Client: The target is a DUF493 domain-containing protein from Bacteroidales, and its site mixes charged side chains with exposed hydrophobic ones. How can an antibody Fv cover the greasy parts without stranding charges away from water?

The target sequence: MNGKIEILENDKNQRIDDFYLTFKKKLEEIHTFPSDYVFKFIVSAEQSNIAKVHSIFENADASFSMRDSKNGKYSSITVKAPVSDADDVVIYYRQVAAIDGVMML

The starting heavy (HC) and light (LC) variable domains: VH: QVQLQQSGPRLVRPSQTLSLTCAISGDSVSAEYLYWSWIRQSPSRGLEWLGRTSFFKEWKNDYAVSVKSRITVNPDTSRNQFTLQLNSVTPEDTALYYCARLRKTPSENSFDYWGQGTLVTVSS VL: QSALTQPASVSGSPGQSITISCTGTSSDIIFIGRVSWYQQHPDKAPKVLLYDVSKRPSGVSSRFSGSKSGNTASLTISGLQAEDQADYHCSSPGPKPSWVFGGGTKLTVL

Co-folded model of the target and the binder:
Amino acid sequence: MNGKIEILENDKNQRIDDFYLTFKKKLEEIHTFPSDYVFKFIVSAEQSNIAKVHSIFENADASFSMRDSKNGKYSSITVKAPVSDADDVVIYYRQVAAIDGVMML
Amino acid sequence: QVQLQQSGPRLVRPSQTLSLTCAISGDSVSAEYLYWSWIRQSPSRGLEWLGRTSFFKEWKNDYAVSVKSRITVNPDTSRNQFTLQLNSVTPEDTALYYCARLRKTPSENSFDYWGQGTLVTVSS
Amino acid sequence: QSALTQPASVSGSPGQSITISCTGTSSDIIFIGRVSWYQQHPDKAPKVLLYDVSKRPSGVSSRFSGSKSGNTASLTISGLQAEDQADYHCSSPGPKPSWVFGGGTKLTVL
């Protein structure tokens, strides 16, 4: 039982890593770095989740804008931040993805 | 505690290959968010980044344009080390060579550990 | 050469504050918001003092501070001490990726 659960979680982690590797390669093809990059997230509209996104970018000379959903349950957060390469973009996305209730656009 | 220990010859003849090794303790050459780099220093050019190797599901190498045709950086996971090869050296490659770790996180982006340096002279 | 320009030398007396500049020569490619600073004593490897303009790693004295304005980053050393006599290097990410270092600044404490 426990061995099957570990195998399934390892497969999920491999698919997530494969996604980020593919995304990184695409960024390297289509973007010129270093540059500013525009990140877009959808978060549950809890103040703690919004604060967690801000803290990930707090030292990055970033600018933020937000829009709440019609029912107030979600917020769209746009972050413009300087990045040195595609690795920085992936690192930021992975950090934000670790927040419960965050979706990336 | 992370330590980087360099080894390799100090004298290389023109047109030969310069080879240096950086052994890592307290860390893994294949760890995420870590980039294993070679940087050299000379009086005329100061510090000069040469290239790096890093691992994220696969190995990736990045090289300075100025040396891209001559440089190779190779990781060795079994010995937990990485190497510099610089082909076809000239006296302009005489420098103090450092290996260094670049650590990247959302709030970190610096060369936080350096080897002791190896002065390599390219001379006939 | 370097895309980052530093003064060749600066000097100060013990107790004074001094500032070392690091200016990008290419307007929008050198990300001054990602500049790091390194101290190098004679015959020693460089040691990181600041990263991301103003962040200090654990164990670095608060006498070292950083700022930016326009396309220039600055390292300020307050309460200058004899032990601060060293070379100081700035660094920034470059394209493809790469890293660029400034030419270095020799600080003399008189």

Consultant: We can compare each design with the template, the best one so far. All structures and outcomes here are computed, and no experiment backs them. Numbering is sequential along each chain, not by an antibody scheme.

Client: What does HC Y35H in CDR-H1 do?

Consultant: It is expected to reduce affinity. HC Tyr35 lies against target Asp87 and hydrogen-bonds to it. Histidine may be too short for this, though its placement is uncertain.

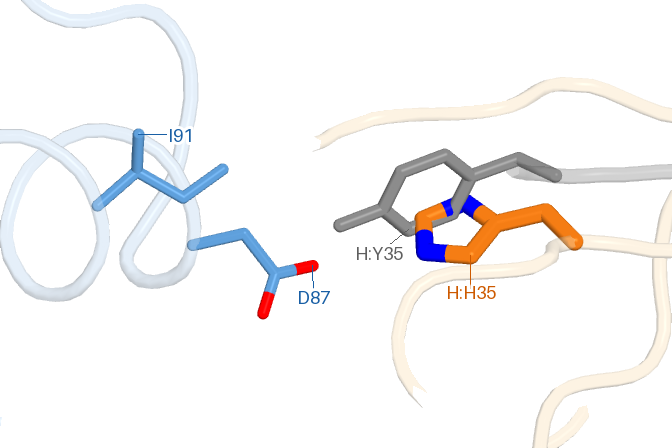
HC Y35H near target Asp87 and Ile91, with the old side chain gray, the new one orange and target residues blue. Dashes in these pictures mark polar contacts in a single prediction; the discussion ignores those that don't recur across predictions.

Client: And LC F31Y + G94T, in CDR-L1 and CDR-L3?

Consultant: The pair is expected to reduce affinity sharply. LC Phe31 rests on target Pro34, Ser35 and Pro82, while LC Gly94 grazes Pro34 and Ser84. No reliable arrangement emerges, and either change could be responsible.

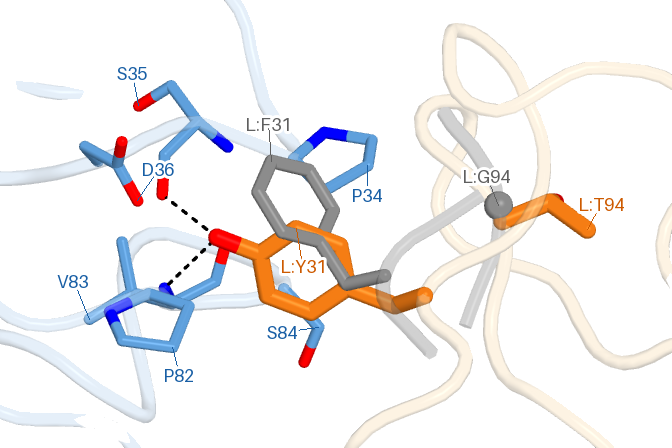
LC F31Y + G94T near target Pro34, Ser35, Pro82 and Ser84.

Client: What about LC K55H in CDR-L2?

Consultant: This is expected to enhance affinity, and it enters the template. Lysine simply leans on target Asn59. Histidine keeps that contact and adds a hydrogen bond to Asn59's backbone, plausibly securing this target loop.

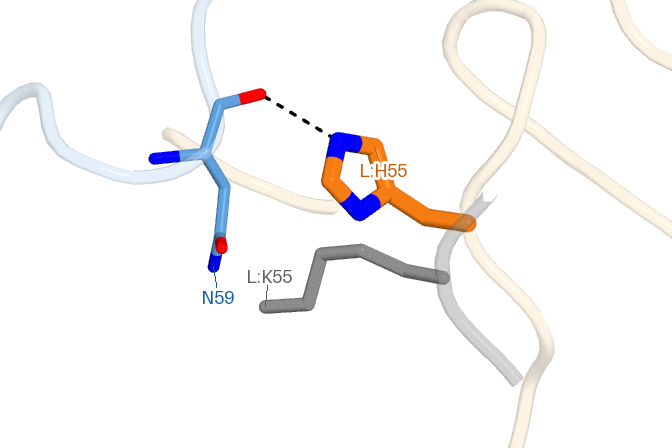
LC K55H beside target Asn59.

Client: How does HC R52S + LC P93S fare?

Consultant: A large reduction in affinity is expected. HC Arg52 in CDR-H2 forms a salt bridge with target Asp85, and LC Pro93 in CDR-L3 sits against target Pro34 and Ser84. Serine offers neither charge nor ring, but the new complex is uncertain and the effects cannot be separated.

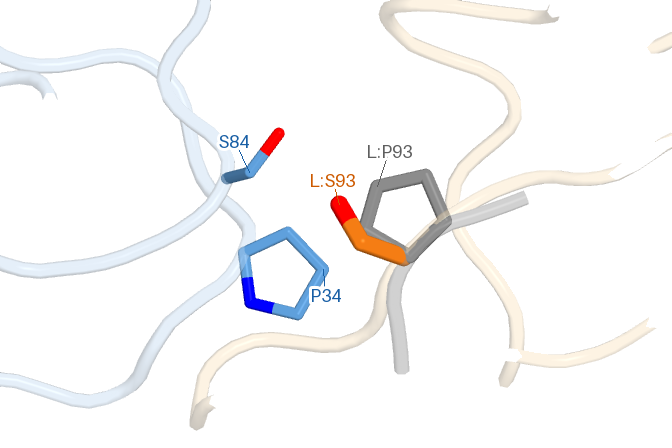
LC P93S, overlaid on the template's pose, near target Pro34 and Ser84.

Client: And HC K104I + LC K96Y, in CDR-H3 and CDR-L3?

Consultant: Together they are expected to reduce affinity greatly. HC Lys104 pairs with target Asp85 and Asp88 and lies along Asp87 and Ile91, whereas LC Lys96 only brushes target Phe33. Removing charge beside the aspartates is a plausible cause, but neither change is isolated and the binding geometry is unresolved.

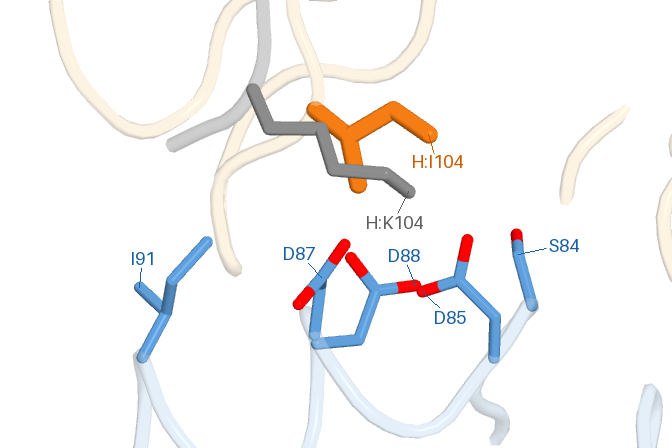
HC K104I, overlaid on the template's pose, near target Asp85, Asp87, Asp88 and Ile91.

Client: What happens with HC Y33G + Y35W in CDR-H1?

Consultant: Much reduced affinity is expected, with no dependable structure. HC Tyr33 covers target Ile91 and hydrogen-bonds to Arg94. Glycine removes that side chain, while tryptophan lacks the hydroxyl that HC Tyr35 offers target Asp87. Both may matter.

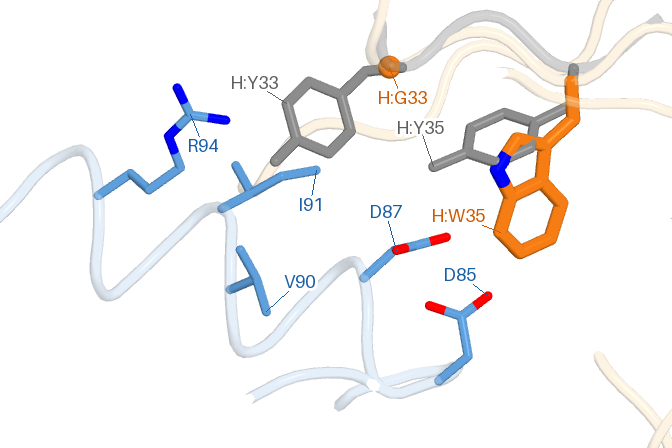
HC Y33G + Y35W, overlaid on the template's pose, near target Asp87, Ile91 and Arg94.

Client: What about LC I32R in CDR-L1?

Consultant: It is expected to leave affinity about unchanged, so the template stays. Isoleucine has no lasting contact, while arginine meets target Ser35 and Pro82 and forms a salt bridge with Asp36. Among other shifts, LC Phe31 leaves target Pro34 and Ser35, so gains and losses may cancel.

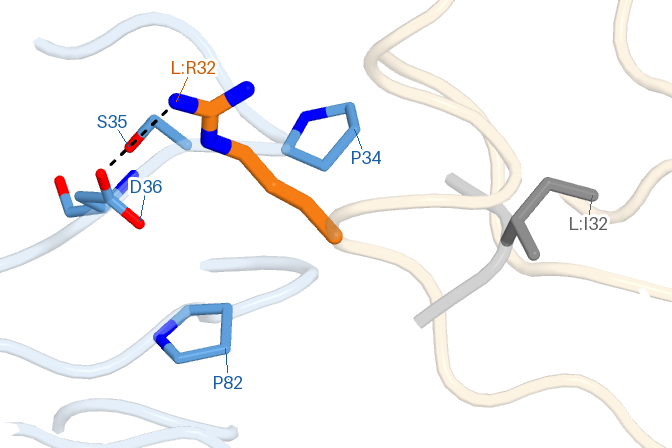
LC I32R near target Ser35, Asp36 and Pro82, with the old binder overlaid on the new pose.

Client: And LC R34G, in the same loop?

Consultant: That is expected to reduce affinity severely. LC Arg34 hydrogen-bonds to the backbone of target Pro82 and pairs with Asp88. Glycine has no side chain for either job, a likely explanation, although the new complex cannot be placed reliably.

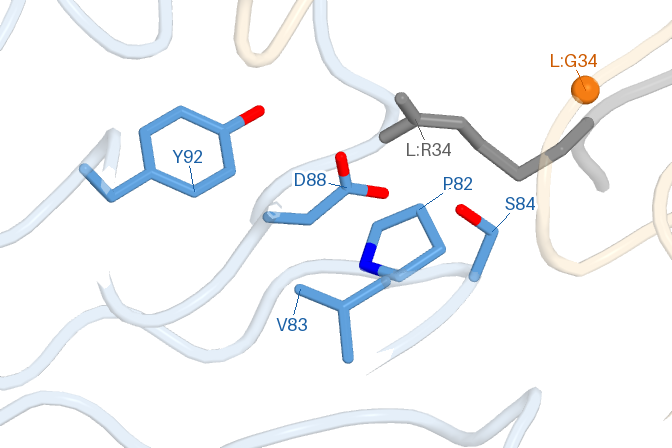
LC R34G near target Pro82, Asp88 and Tyr92.

Client: What does LC P97S in CDR-L3 do?

Consultant: It is expected to enhance affinity and joins LC K55H in the template. Proline scarcely reaches target Asp85, whereas serine donates a hydrogen bond to it. That apparently outweighs losing LC His55's bond to the target backbone and HC Lys104's packing against target Asp87.

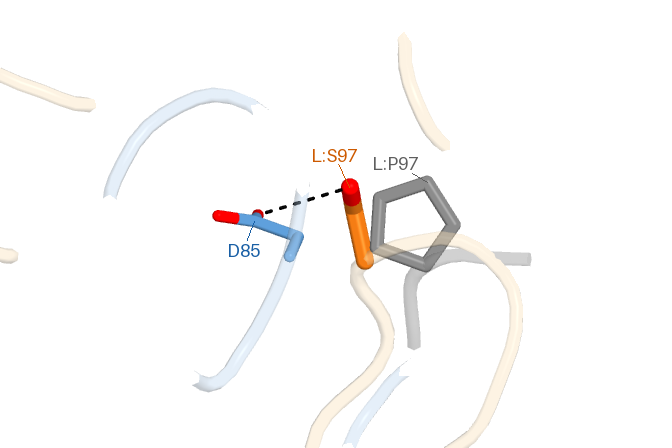
LC P97S beside target Asp85.

Client: How about LC R34Y?

Consultant: Reduced affinity is expected. Like arginine in this template, tyrosine touches target Pro82 and bonds to its backbone, but LC Pro93 slips off target Pro34. The contacts explain little; positive charge may simply suit this acidic neighborhood.

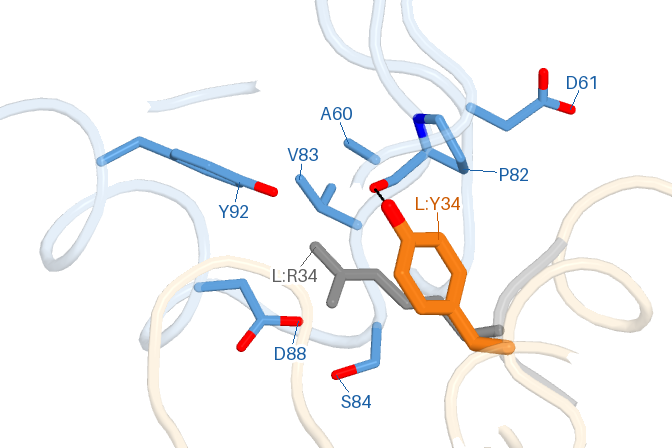
LC R34Y near target Asp61, Pro82 and Asp88.

Client: And HC E32Y in CDR-H1?

Consultant: Expected affinity holds roughly steady, and the change is not kept. A salt bridge to target Arg94 gives way to packing against Asp17, seemingly an even trade.

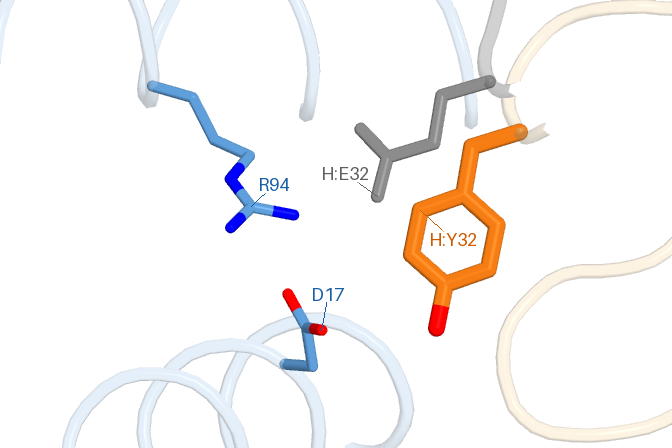
HC E32Y near target Asp17 and Arg94.

Client: What comes of LC G94R in CDR-L3?

Consultant: It is expected to reduce affinity markedly. Both residues only skim target Phe33 and Pro34. However, LC Phe31 loses target Ser35 and Pro82, and LC Ser97 loses its bond to target Asp85, while LC Ile30 picks up Ser35. The bulk probably displaces the surrounding loops.

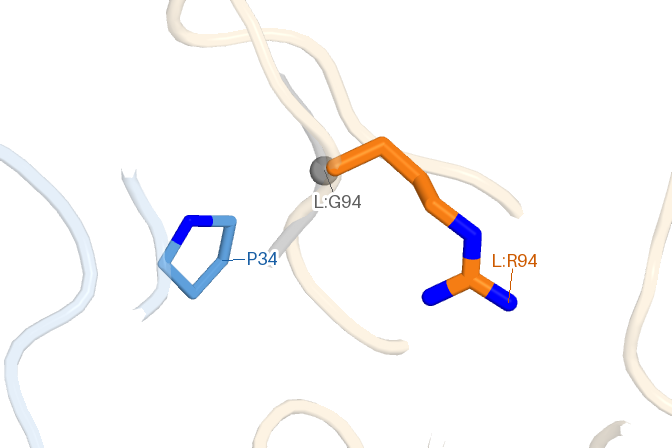
LC G94R beside target Pro34.

Client: And HC Y35K?

Consultant: A steep reduction in affinity is expected, despite a new salt bridge to target Asp87. The lysine loses tyrosine's packing and approaches the like charge of target Lys24. HC Lys104 also leaves target Ile91, and LC Ser97's hydrogen bond disappears. Charge pairing seems a poor substitute for tyrosine's fit.

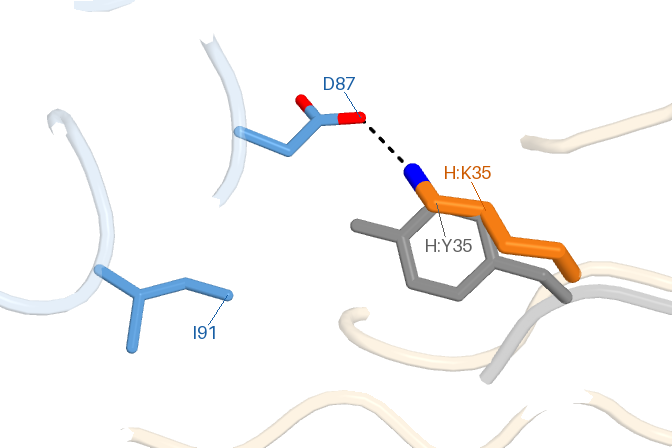
HC Y35K near target Asp87 and Ile91.

Client: What about HC Y35F + LC P93L?

Consultant: This design is expected to reduce affinity greatly. Phenylalanine lacks the hydroxyl for target Asp87, and leucine may reshape the binder loop facing target Ser84. The structure is unsettled, and neither change can be singled out.

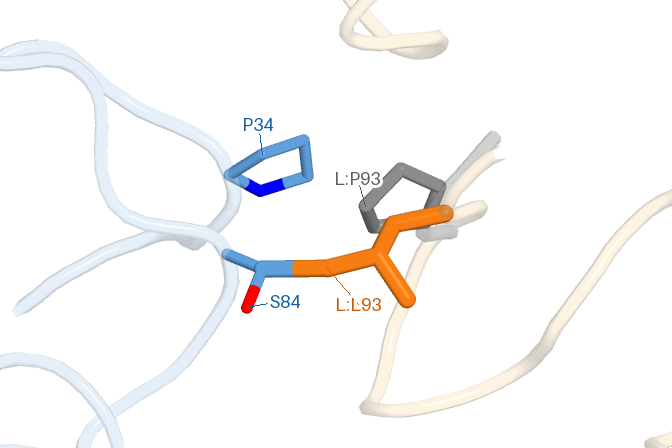
LC P93L near target Pro34 and Ser84.

Client: How does HC K57L + LC I32R fare?

Consultant: The combination is expected to enhance affinity, and both changes enter the template. In CDR-H2, HC Lys57 touches target Asp17 and Leu21 and pairs with Asp18. Leucine gives up that salt bridge and settles on Asp17, Tyr20 and Leu21, a partly hydrophobic helix face. HC Phe56 shifts from target Tyr20 and Leu21 to Asp87 and Val90, gaining a backbone hydrogen bond with Lys24. LC Arg32 again pairs with target Asp36. Since LC I32R alone is neutral on an earlier template, leucine may contribute, but it is never tested alone.

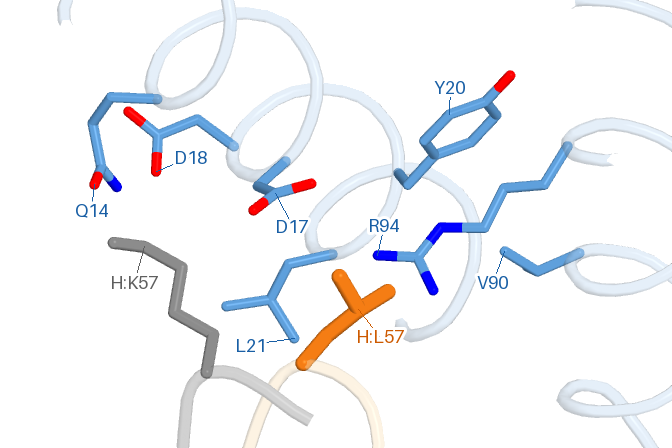
HC K57L near target Asp17, Asp18, Tyr20 and Leu21.

Client: And HC Y35K + LC I29R?

Consultant: These are expected to reduce affinity sharply. Lysine again trades tyrosine's contacts with target Asp87 for a salt bridge, and LC Ser97 again loses its bond. In CDR-L1, LC Ile29 spans target Pro34, Ser35 and Asp36, while arginine keeps only Pro34. HC Y35K could account for the drop, so arginine's share is unclear.

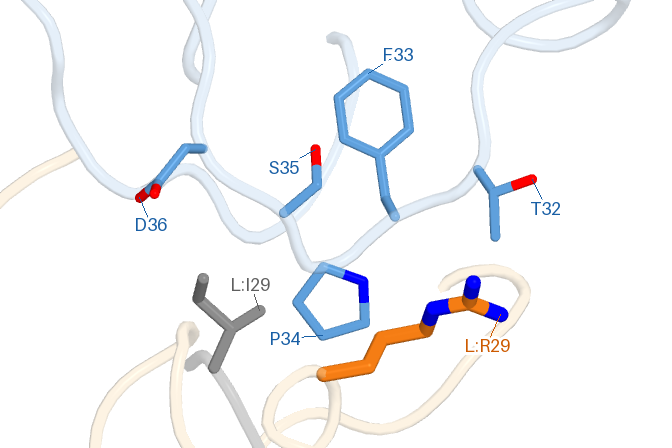
LC I29R near target Pro34, Ser35 and Asp36.

Client: What does HC Y33L do?

Consultant: It is expected to reduce affinity. Both side chains rest on target Ile91, so the contacts do not explain the difference. A broad ring may cover that surface better.

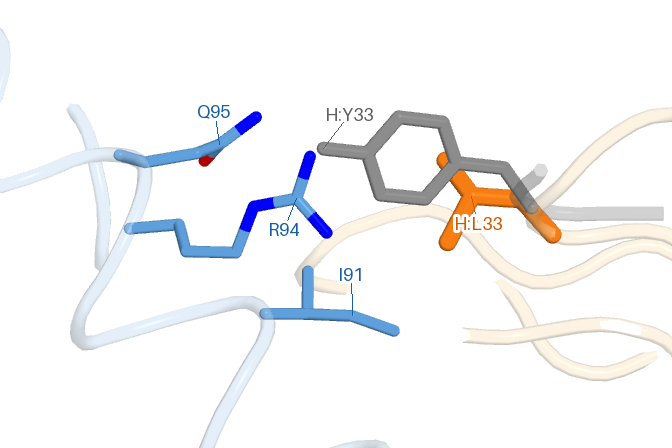
HC Y33L near target Ile91, Arg94 and Gln95.

Client: Which design is best overall?

Consultant: The one carrying HC K57L + LC I32R + LC K55H + LC P97S. Its modelled interface is confident, and the changes together are expected to enhance affinity greatly over the start.

Its sequence: VH: QVQLQQSGPRLVRPSQTLSLTCAISGDSVSAEYLYWSWIRQSPSRGLEWLGRTSFFLEWKNDYAVSVKSRITVNPDTSRNQFTLQLNSVTPEDTALYYCARLRKTPSENSFDYWGQGTLVTVSS VL: QSALTQPASVSGSPGQSITISCTGTSSDIIFRGRVSWYQQHPDKAPKVLLYDVSHRPSGVSSRFSGSKSGNTASLTISGLQAEDQADYHCSSPGPKSSWVFGGGTKLTVL

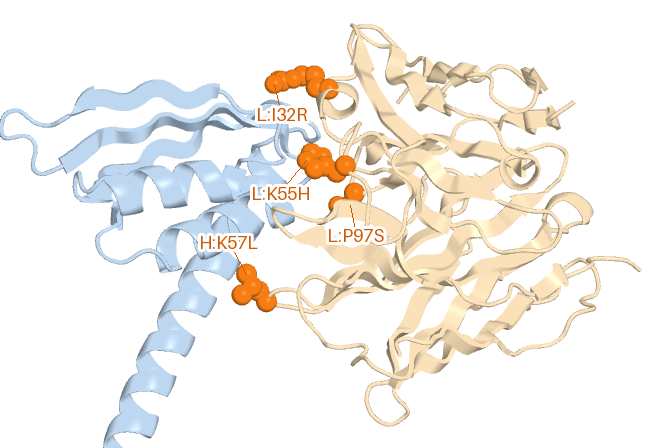
The whole final complex, with the target pale blue, the binder pale orange and side chains that differ from the start as orange spheres.

Client: So what does this target want from a binder?

Consultant: The predictions favor positive charges and hydrogen-bond donors around target Asp85, Asp87 and Asp88, supplied by HC Arg52, Lys104 and Tyr35 and LC Ser97. They favor hydrophobic cover on the helices: HC Tyr33, Phe56 and Pro106 around target Ile91, and HC Leu57 on target Tyr20 and Leu21. LC His55 provides a polar ring for target Asn59, and arginine is preferred at LC position 34.

They disfavor replacing HC Tyr35, even with a charge complementary to its partner, removing HC Tyr33's ring, or adding bulk at LC Gly94. Salt bridges from position 32 of either chain appear negotiable, so a charge pair seems worthwhile only when the surrounding fit survives.